Minibinder variants against a RelA/SpoT domain-containing protein

The target was a RelA/SpoT domain-containing protein from Lactobacillaceae.

Target sequence: MILERKSYMDFKQIAKDFRSERGVPEEPAIAELEQLNELFALAQAGANEIGTKLENLDSEFQVKHDHNPIHHIEERIKSVQSLMKKLDKKGLDRKVENIEDNISDIAGLRVVTNYLDDIYLVEKILVNQSDVMLLKRKDYVKNPKPSGYRSLHLVVSVPVFQASGSQDVKVEIQI

Starting binder: DEDGGETAEERWEREKNMTQYEHNRQMLEFLFEKLMAAAKKTGGSEEAVDEQVEYVLEAMNRQLQ

Co-folded model of the target and the binder:
Amino acid sequence: MILERKSYMDFKQIAKDFRSERGVPEEPAIAELEQLNELFALAQAGANEIGTKLENLDSEFQVKHDHNPIHHIEERIKSVQSLMKKLDKKGLDRKVENIEDNISDIAGLRVVTNYLDDIYLVEKILVNQSDVMLLKRKDYVKNPKPSGYRSLHLVVSVPVFQASGSQDVKVEIQI
Amino acid sequence: DEDGGETAEERWEREKNMTQYEHNRQMLEFLFEKLMAAAKKTGGSEEAVDEQVEYVLEAMNRQLQ
């Protein structure tokens, strides 16, 4: 989710009102809010790109094949609160400048497969897409977490086309 | 994986079902944390700032609805 332009303008006015009462310049805080909103906009766009690829794959299997590997797809955008707590856990200040190099899961997708081997089928097809670059892979199917949780975690990079040009966005995918 | 008593699965479900309203509220809280940090550097009181944040968030929540 992103902060819409109307809400952003309301937030700017609130910051200006705070300035008049406290004498604190609002411009640095507003600039950082704008940077954070940009990261959420990019994360949402990255989630849409990967989500569309997965939905198209699911549709193709439903029409062309006897086997459908995907049961359903879930999407979530990490909350601002969870994002800041993750920076805290990493020993980093709650600054937007610390997010891009240290946080790769603002956009999260979960693919629930029908069978265990379908996890690796979906992985193979997804990372073979020409515009998808695999950045990180953790196989919790082979090496389950202590909780018994089993999934394959991928971090990928996908291009998002903006007015200024293409920008690469990181997306975490749990299969 | 537990964070404040919330499991990773509980966090996923909460964030998956998160409304635009709650996202906007958290963005506003982030803005005020930055304003508060700047105010503290100029000698402001943390307690007075926290009271103002809650007042403004209440007013903003009514406007967002």
């Amino acid at each position: 989710m992103i902060l819409e332009r109307k809400s952003y303008m309301d937030f700017k006015q609130i910051a200006k009102d705070f300035r008049s009462e406290r004498g604190v310049p609002e411009e640095p805080a507003i600039a950082e809010l704008e940077q954070l909103n940009e990261l959420f906009a990019l994360a949402q766009a990255g989630a849409n790109e990967i989500g569309t690829k997965l939905e198209n794959l699911d549709s193709e299997f439903q029409v062309k094949h006897d086997h459908n590997p995907i049961h359903h797809i879930e999407e979530r955008i990490k909350s601002v609160q969870s994002l800041m707590k993750k920076l805290d856990k990493k020993g980093l200040d709650r600054k937007v400048e610390n997010i891009e190099d240290n946080i790769s899961d603002i956009a999260g997708l979960r693919v629930v497969t029908n069978y265990l081997d379908d996890i690796y089928l979906v992985e193979k097809i997804l990372v073979n897409q020409s515009d998808v670059m695999l950045l990180k892979r953790k196989d919790y199917v082979k090496n389950p977490k202590p909780s018994g949780y089993r999934s394959l975690h991928l971090v990928v990079s996908v291009p998002v086309f903006q007015a200024s040009g293409s920008q690469d966005v990181k997306v975490e995918i749990q299969i | 994986d537990e964070d404040g008593g919330e499991t990773a699965e509980e966090r996923w479900e909460r964030e998956k079902n998160m409304t635009q309203y709650e996202h906007n509220r958290q963005m506003l809280e982030f803005l005020f944390e930055k304003l508060m940090a700047a105010a503290k550097k100029t000698g402001g009181s943390e307690e007075a700032v926290d009271e103002q944040v809650e007042y403004v968030l209440e007013a903003m929540n009514r406007q967002l609805q």

None of these binders was made or assayed; all structures and effects on binding are predictions.

The binder swaps R14→Y/F32→I left predicted binding about the same and were not kept. R14 had only grazed target S79, Q81 and S82, and tyrosine merely brushed S79. Isoleucine lost the contact F32 had made with target I14, suggesting that this contact was dispensable.

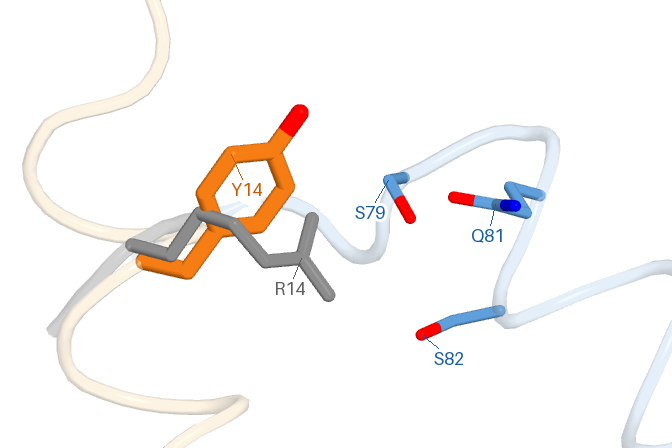
Binder R14→Y near target S79, Q81 and S82, with the old side chain gray, the new one orange and target residues blue. Dashes in these pictures mark polar contacts in a single prediction; the description keeps to bonds found in a majority of the models.

R11→D/W12→D/K34→Q/A48→D was predicted to bind far more weakly than the start, with no reliable placement on the target. W12 had hydrogen-bonded to target E74 and lain against R76, G108, L109, R110 and Q174, a surface that a small aspartate could hardly cover. K34 had also formed a salt bridge with target E32, so the cause was not isolated.

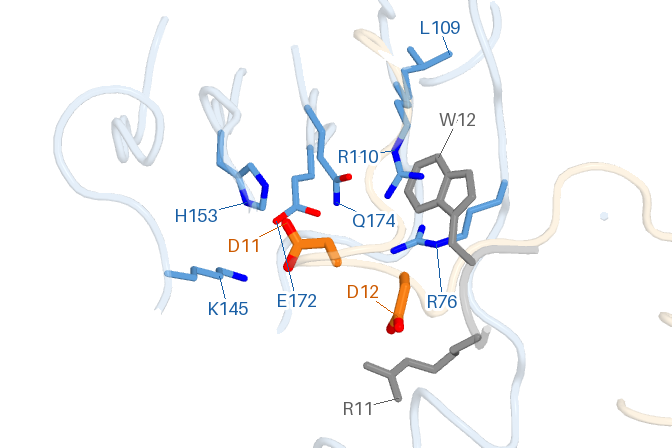
W12→D and R11→D overlaid on the earlier pose, near target R76, L109, R110 and Q174.

With E33→D/K34→L/A48→L/V56→I, predicted binding hardly moved, and the start remained the running best. The shorter D33 lost a salt bridge to target R94. L34 still touched target A29 and E32 but gave up lysine's polar bonds. L48 reached target R22 and I56 shifted from target I14 to F18, so new contacts may have offset the losses.

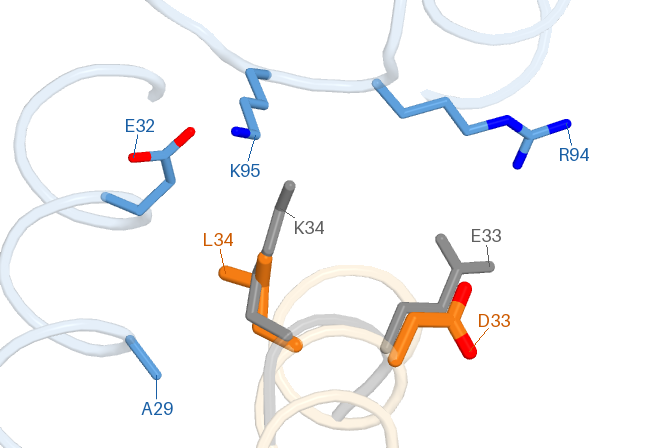
K34→L and E33→D beside target A29, E32, R94 and K95.

A much weaker interaction was predicted for R14→T/M27→Q/L28→V/L35→E, which found no dependable pose. In the binder's second helix, M27 had nestled among target L3, L33, L36, N37, F40 and V80, L28 had touched F11, and L35 had met A15, F18 and A29. Putting polar groups into these largely hydrophobic sites was the likely problem.

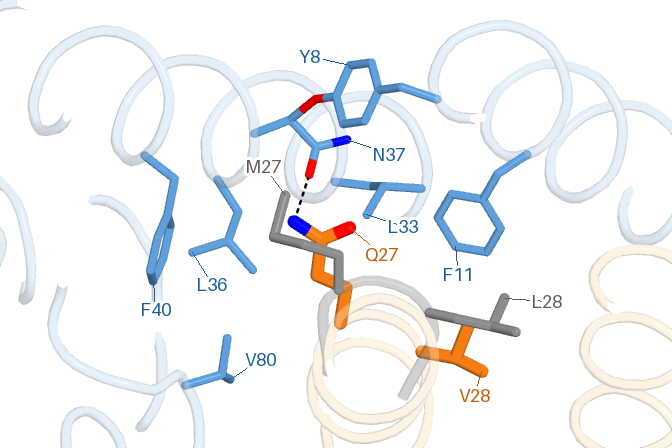
M27→Q and L28→V among target F11, L33, L36, F40 and V80.

H23→F/Q26→M was predicted to bind more weakly and was dropped. H23 had hydrogen-bonded to the backbone of target M1, and Q26 to the backbone of target V80 and Q81. The replacements still touched the target, F23 at F40 and M26 at S79 and V80, but neither side chain could supply those bonds.

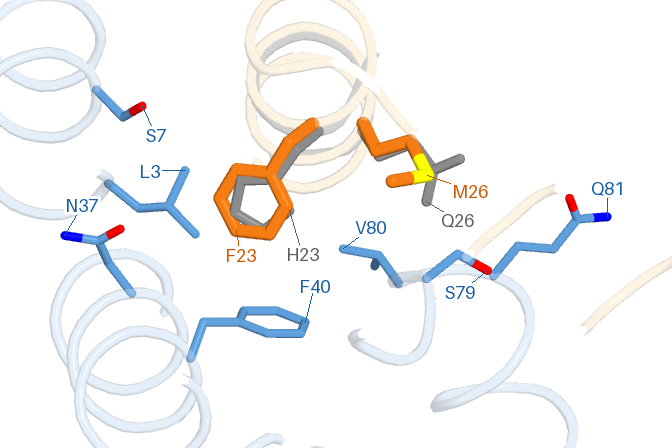
H23→F and Q26→M near target F40, S79, V80 and Q81.

K16→M/N24→Y/Q52→L/Q63→A was predicted to bind more tightly and became the running best, carrying all four swaps forward. N24 had touched only target L3, whereas Y24 lay against M9 and F11 and hydrogen-bonded to the M9 backbone. L52 traded hydrogen bonds to target E21 and R22 for contact with F18, while binder E51 gained a salt bridge to R22. M16 stayed against target E74 without lysine's salt bridge, and A63 just brushed target M9. Better hydrophobic burial plausibly helped, though no swap could be credited alone.

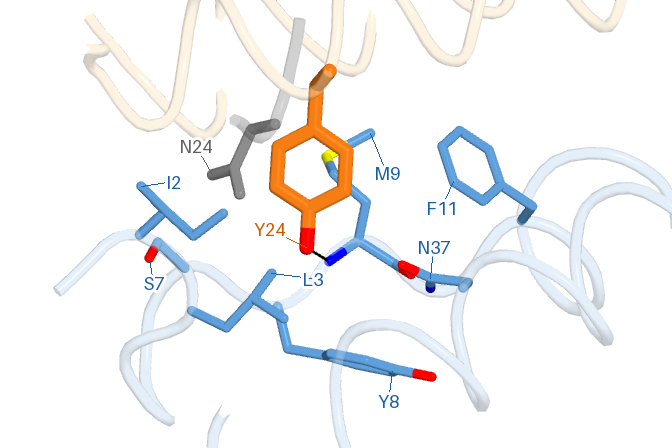
N24→Y beside target L3, S7, M9 and F11.

M18→E/Q20→H made no real difference to predicted binding and was left behind. E18, in the loop after the first helix, loosened methionine's contact with target S79. H20 lost glutamine's hydrogen bonds to target I2 and S7 and only skimmed K6 and S7. These contacts seemed to contribute little.

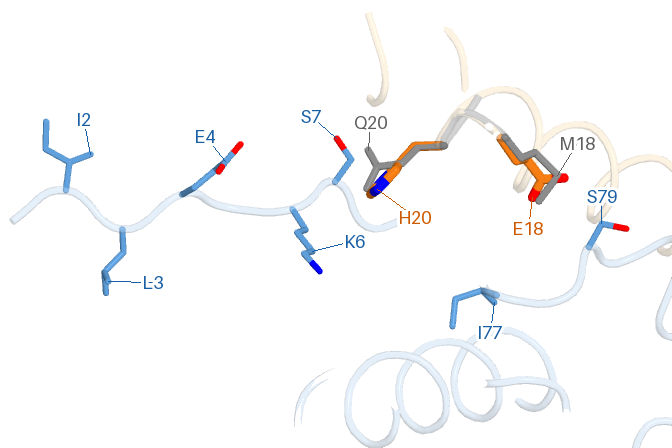
Q20→H and M18→E near target I2, K6, S7 and S79.

Predicted binding weakened with E9→Y/R14→K/E51→F/Y55→N. Replacing the two glutamates removed salt bridges to target R110 and R22, although F51 still leaned on R22. Y55 had spanned target I14, D17 and F18, and the smaller asparagine reached only F18. K14 made no lasting contact. Lost charge pairing and reduced coverage could both have mattered.

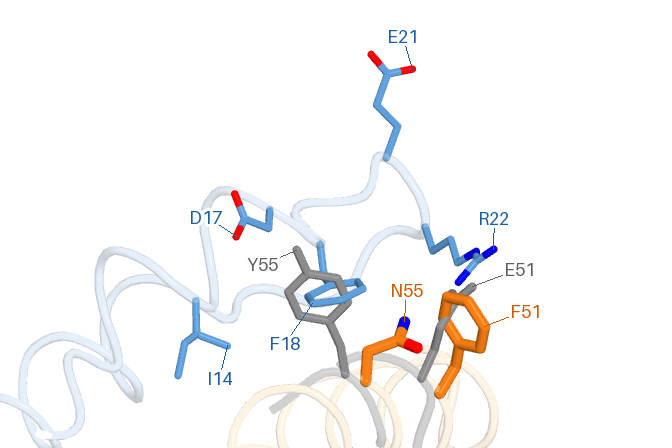
Y55→N and E51→F facing target I14, D17, F18 and R22.

M18→F/Q20→Y/L35→F/V56→P was predicted to bind far more weakly. The new rings all found partners: F18 at target S79, Y20 at target L3 and S7, and F35 at target F18, E26 and A29. However, Y20 lost glutamine's hydrogen bonds, and P56 left valine's site on target F11 and I14. Proline, which lacks a backbone NH, may also have disturbed the third helix.

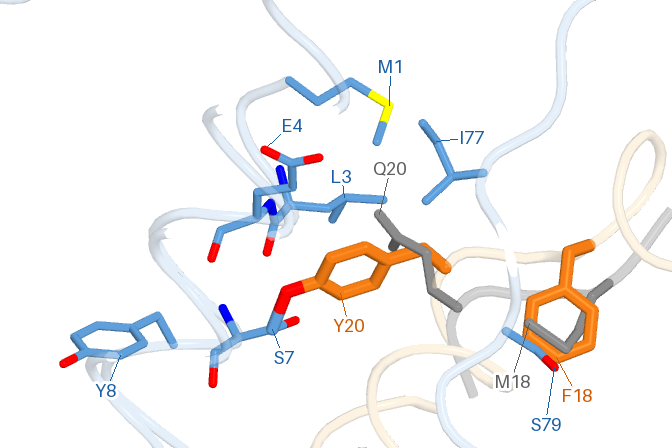
Q20→Y and M18→F near target L3, E4, S7 and S79.

For M27→E/A63→M, the prediction was also much weaker binding. M27 had contacted target F11, L33, L36, N37, F40 and V80, and glutamate retained only F11. M63 gained contact with target Y8 and M9, so the likelier cause was a charge placed in a hydrophobic pocket.

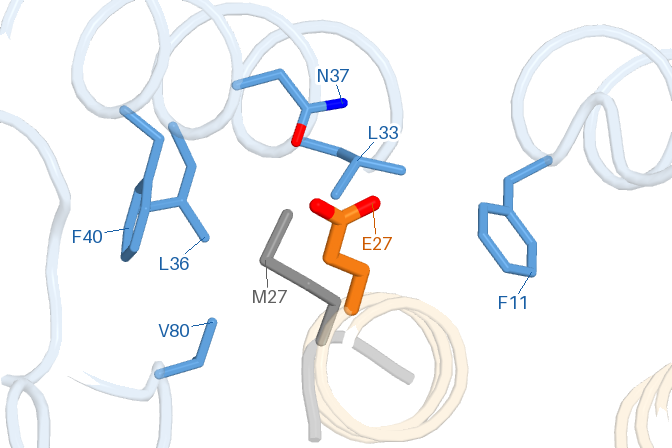
M27→E among target F11, L33, L36, N37, F40 and V80.

M27→K/Y55→F was predicted to bind more weakly than the running best. K27 hydrogen-bonded to target N37 and touched F40 but abandoned the rest of the pocket. F55 stayed on target I14 and D17, exchanging F18 for E21. Together with the glutamine and glutamate variants, this suggested that position 27 needed a nonpolar side chain.

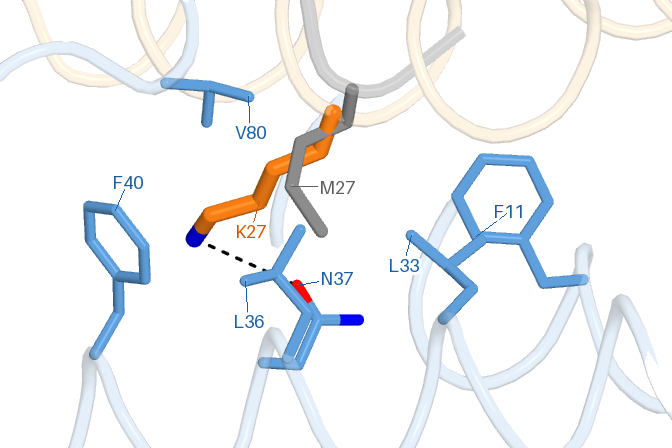
M27→K among target F11, L33, L36, N37, F40 and V80.

M16→Y/F30→S was predicted to bind far more weakly, and no trustworthy pose emerged. M16 had rested on target E74, while F30 had filled a patch formed by target E32, L36, M84 and V96. Serine would leave that patch largely empty, a probable cause, though the bulkier Y16 could have contributed.

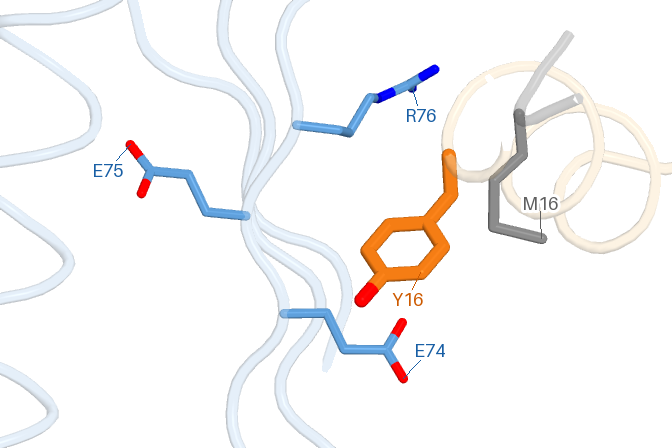
M16→Y beside target E74, E75 and R76.

E33→R/L35→K/E51→D/Y55→R brought a large drop in predicted binding. R33 and D51 lost the glutamates' salt bridges to target R94 and R22. R55 gave up tyrosine's contacts and put a positive charge near R22, and K35 moved from target A29 to P25. The added positive charges appeared ill suited to a surface already bearing arginines.

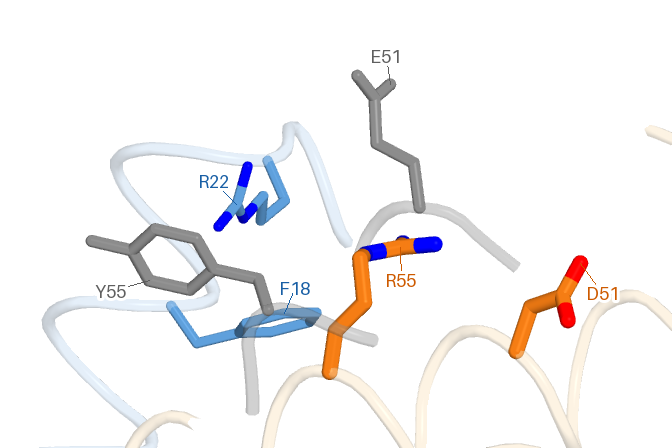
Y55→R and E51→D near target F18 and R22, with the old binder overlaid on the new pose.

H23→F/Y24→I was predicted to bind more weakly. I24 still touched target M9 and F11 but, lacking a hydroxyl, lost the hydrogen bond to the M9 backbone. F23 kept target F40 and exchanged I2 for V80. The missing bond was a reasonable explanation, but H23→F had now appeared in two weaker variants and could not be cleared.

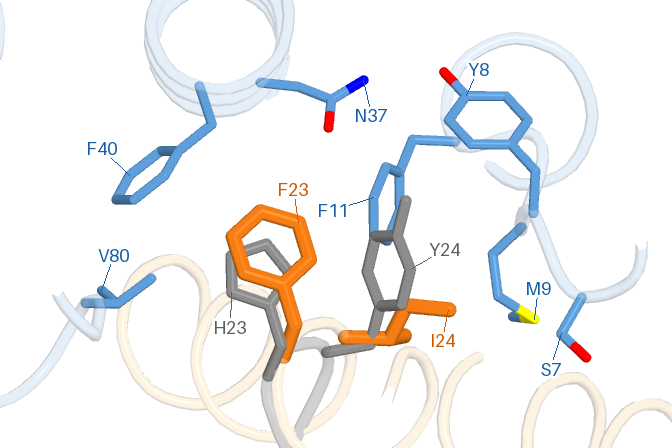
Y24→I and H23→F near target M9, F11, F40 and V80.

With Q26→L/L52→I, the binder was predicted to bind far more weakly, and its pose shifted. Glutamine's hydrogen bonds to the backbone of target V80 and Q81 gave way to a bond from the L26 main chain to Q81. I52 slipped off target F18 and only grazed V24, while binder F30 and L31 lost contact with target E32 and I30, respectively. As in the methionine variant, losing the amide at position 26 may have loosened an anchor.

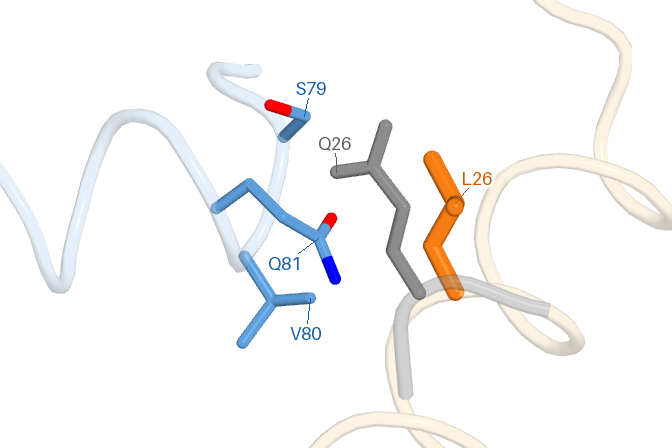
Q26→L beside target S79, V80 and Q81.

Much weaker binding was predicted for W12→L/E33→D, which could not be placed with any certainty. E33→D had been tolerated in an earlier combination, which pointed to the tryptophan. Leucine is hydrophobic, but it could not hydrogen-bond to target E74 and was probably too small to cover R76, G108, L109 and R110.

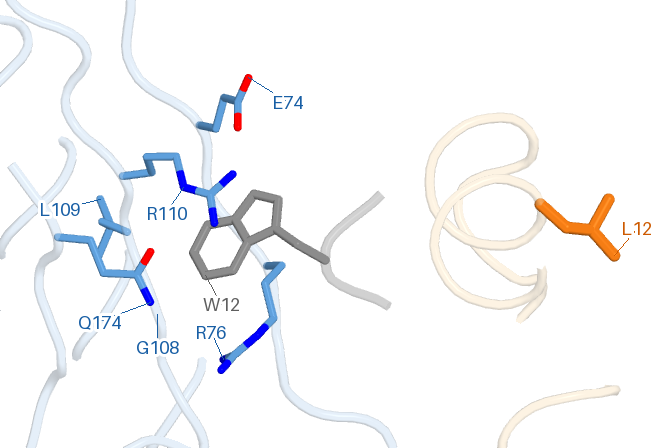
W12→L overlaid on the earlier pose, near target E74, R76, G108, L109 and R110.

G4→D/L52→I was predicted to bind more tightly, and both swaps entered the running best. G4, in the N-terminal loop, had made no lasting contact, whereas aspartate formed a salt bridge with target K85. I52 kept target F18 and added V24. Either could have helped, and isoleucine's acceptance here suggested that Q26→L had been the main liability in its earlier pairing.

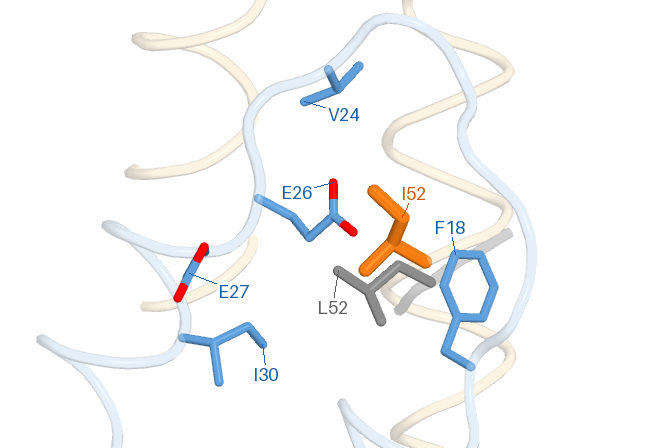
L52→I among target F18, V24, E26, E27 and I30.

D3→E/E51→A was predicted to bind more weakly and was not kept. E3 preserved aspartate's salt bridge to target K89, but A51 lost the one to target R22, the more evident cost. Binder Y24 also lost a hydrogen bond to the backbone of target S7.

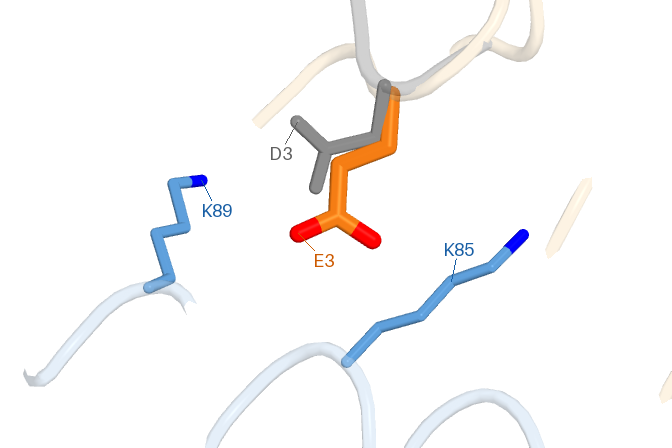
D3→E near target K85 and K89.

The best design overall carried G4→D/K16→M/N24→Y/Q52→I/Q63→A relative to the start. It was predicted to bind more tightly than the start, with a confidently modelled interface.

Final binder: DEDDGETAEERWEREMNMTQYEHYRQMLEFLFEKLMAAAKKTGGSEEAVDEIVEYVLEAMNRALQ

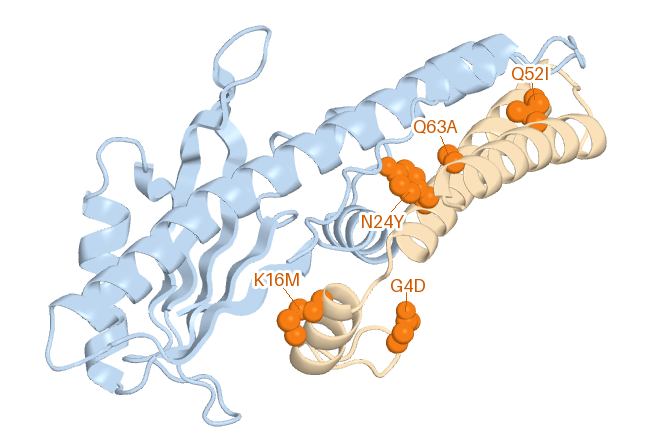
The final complex, with the target pale blue, the binder pale orange and side chains that differ from the start shown as orange spheres.

The predictions favored a hydrophobic center on the binder's second helix, with methionine at 27 against target F11, L33, L36 and V80, and phenylalanine at 30 against target L36, M84 and V96. On the first helix, they favored tryptophan at 12, covering target R76 and G108 through R110. Nearby hydrogen bonds to the target backbone came from Y24 to S7 and M9, and from Q26 to V80 and Q81. On the third helix, they favored a branched hydrophobic residue at 52 and an aromatic at 55 around target F18. Acidic residues at binder positions 3, 4, 9, 33 and 51 paired with target K89, K85, R110, R94 and R22, respectively, though the pair at 33 appeared expendable.

The predictions disfavored polar or charged residues at 27, smaller ones at 12 or 30, nonpolar ones at 26, phenylalanine at 23, proline in the third helix and positive charge near target R22. Every variant that replaced L35 also had much weaker predicted binding. Because swaps always came in groups, each of these preferences remained an inference.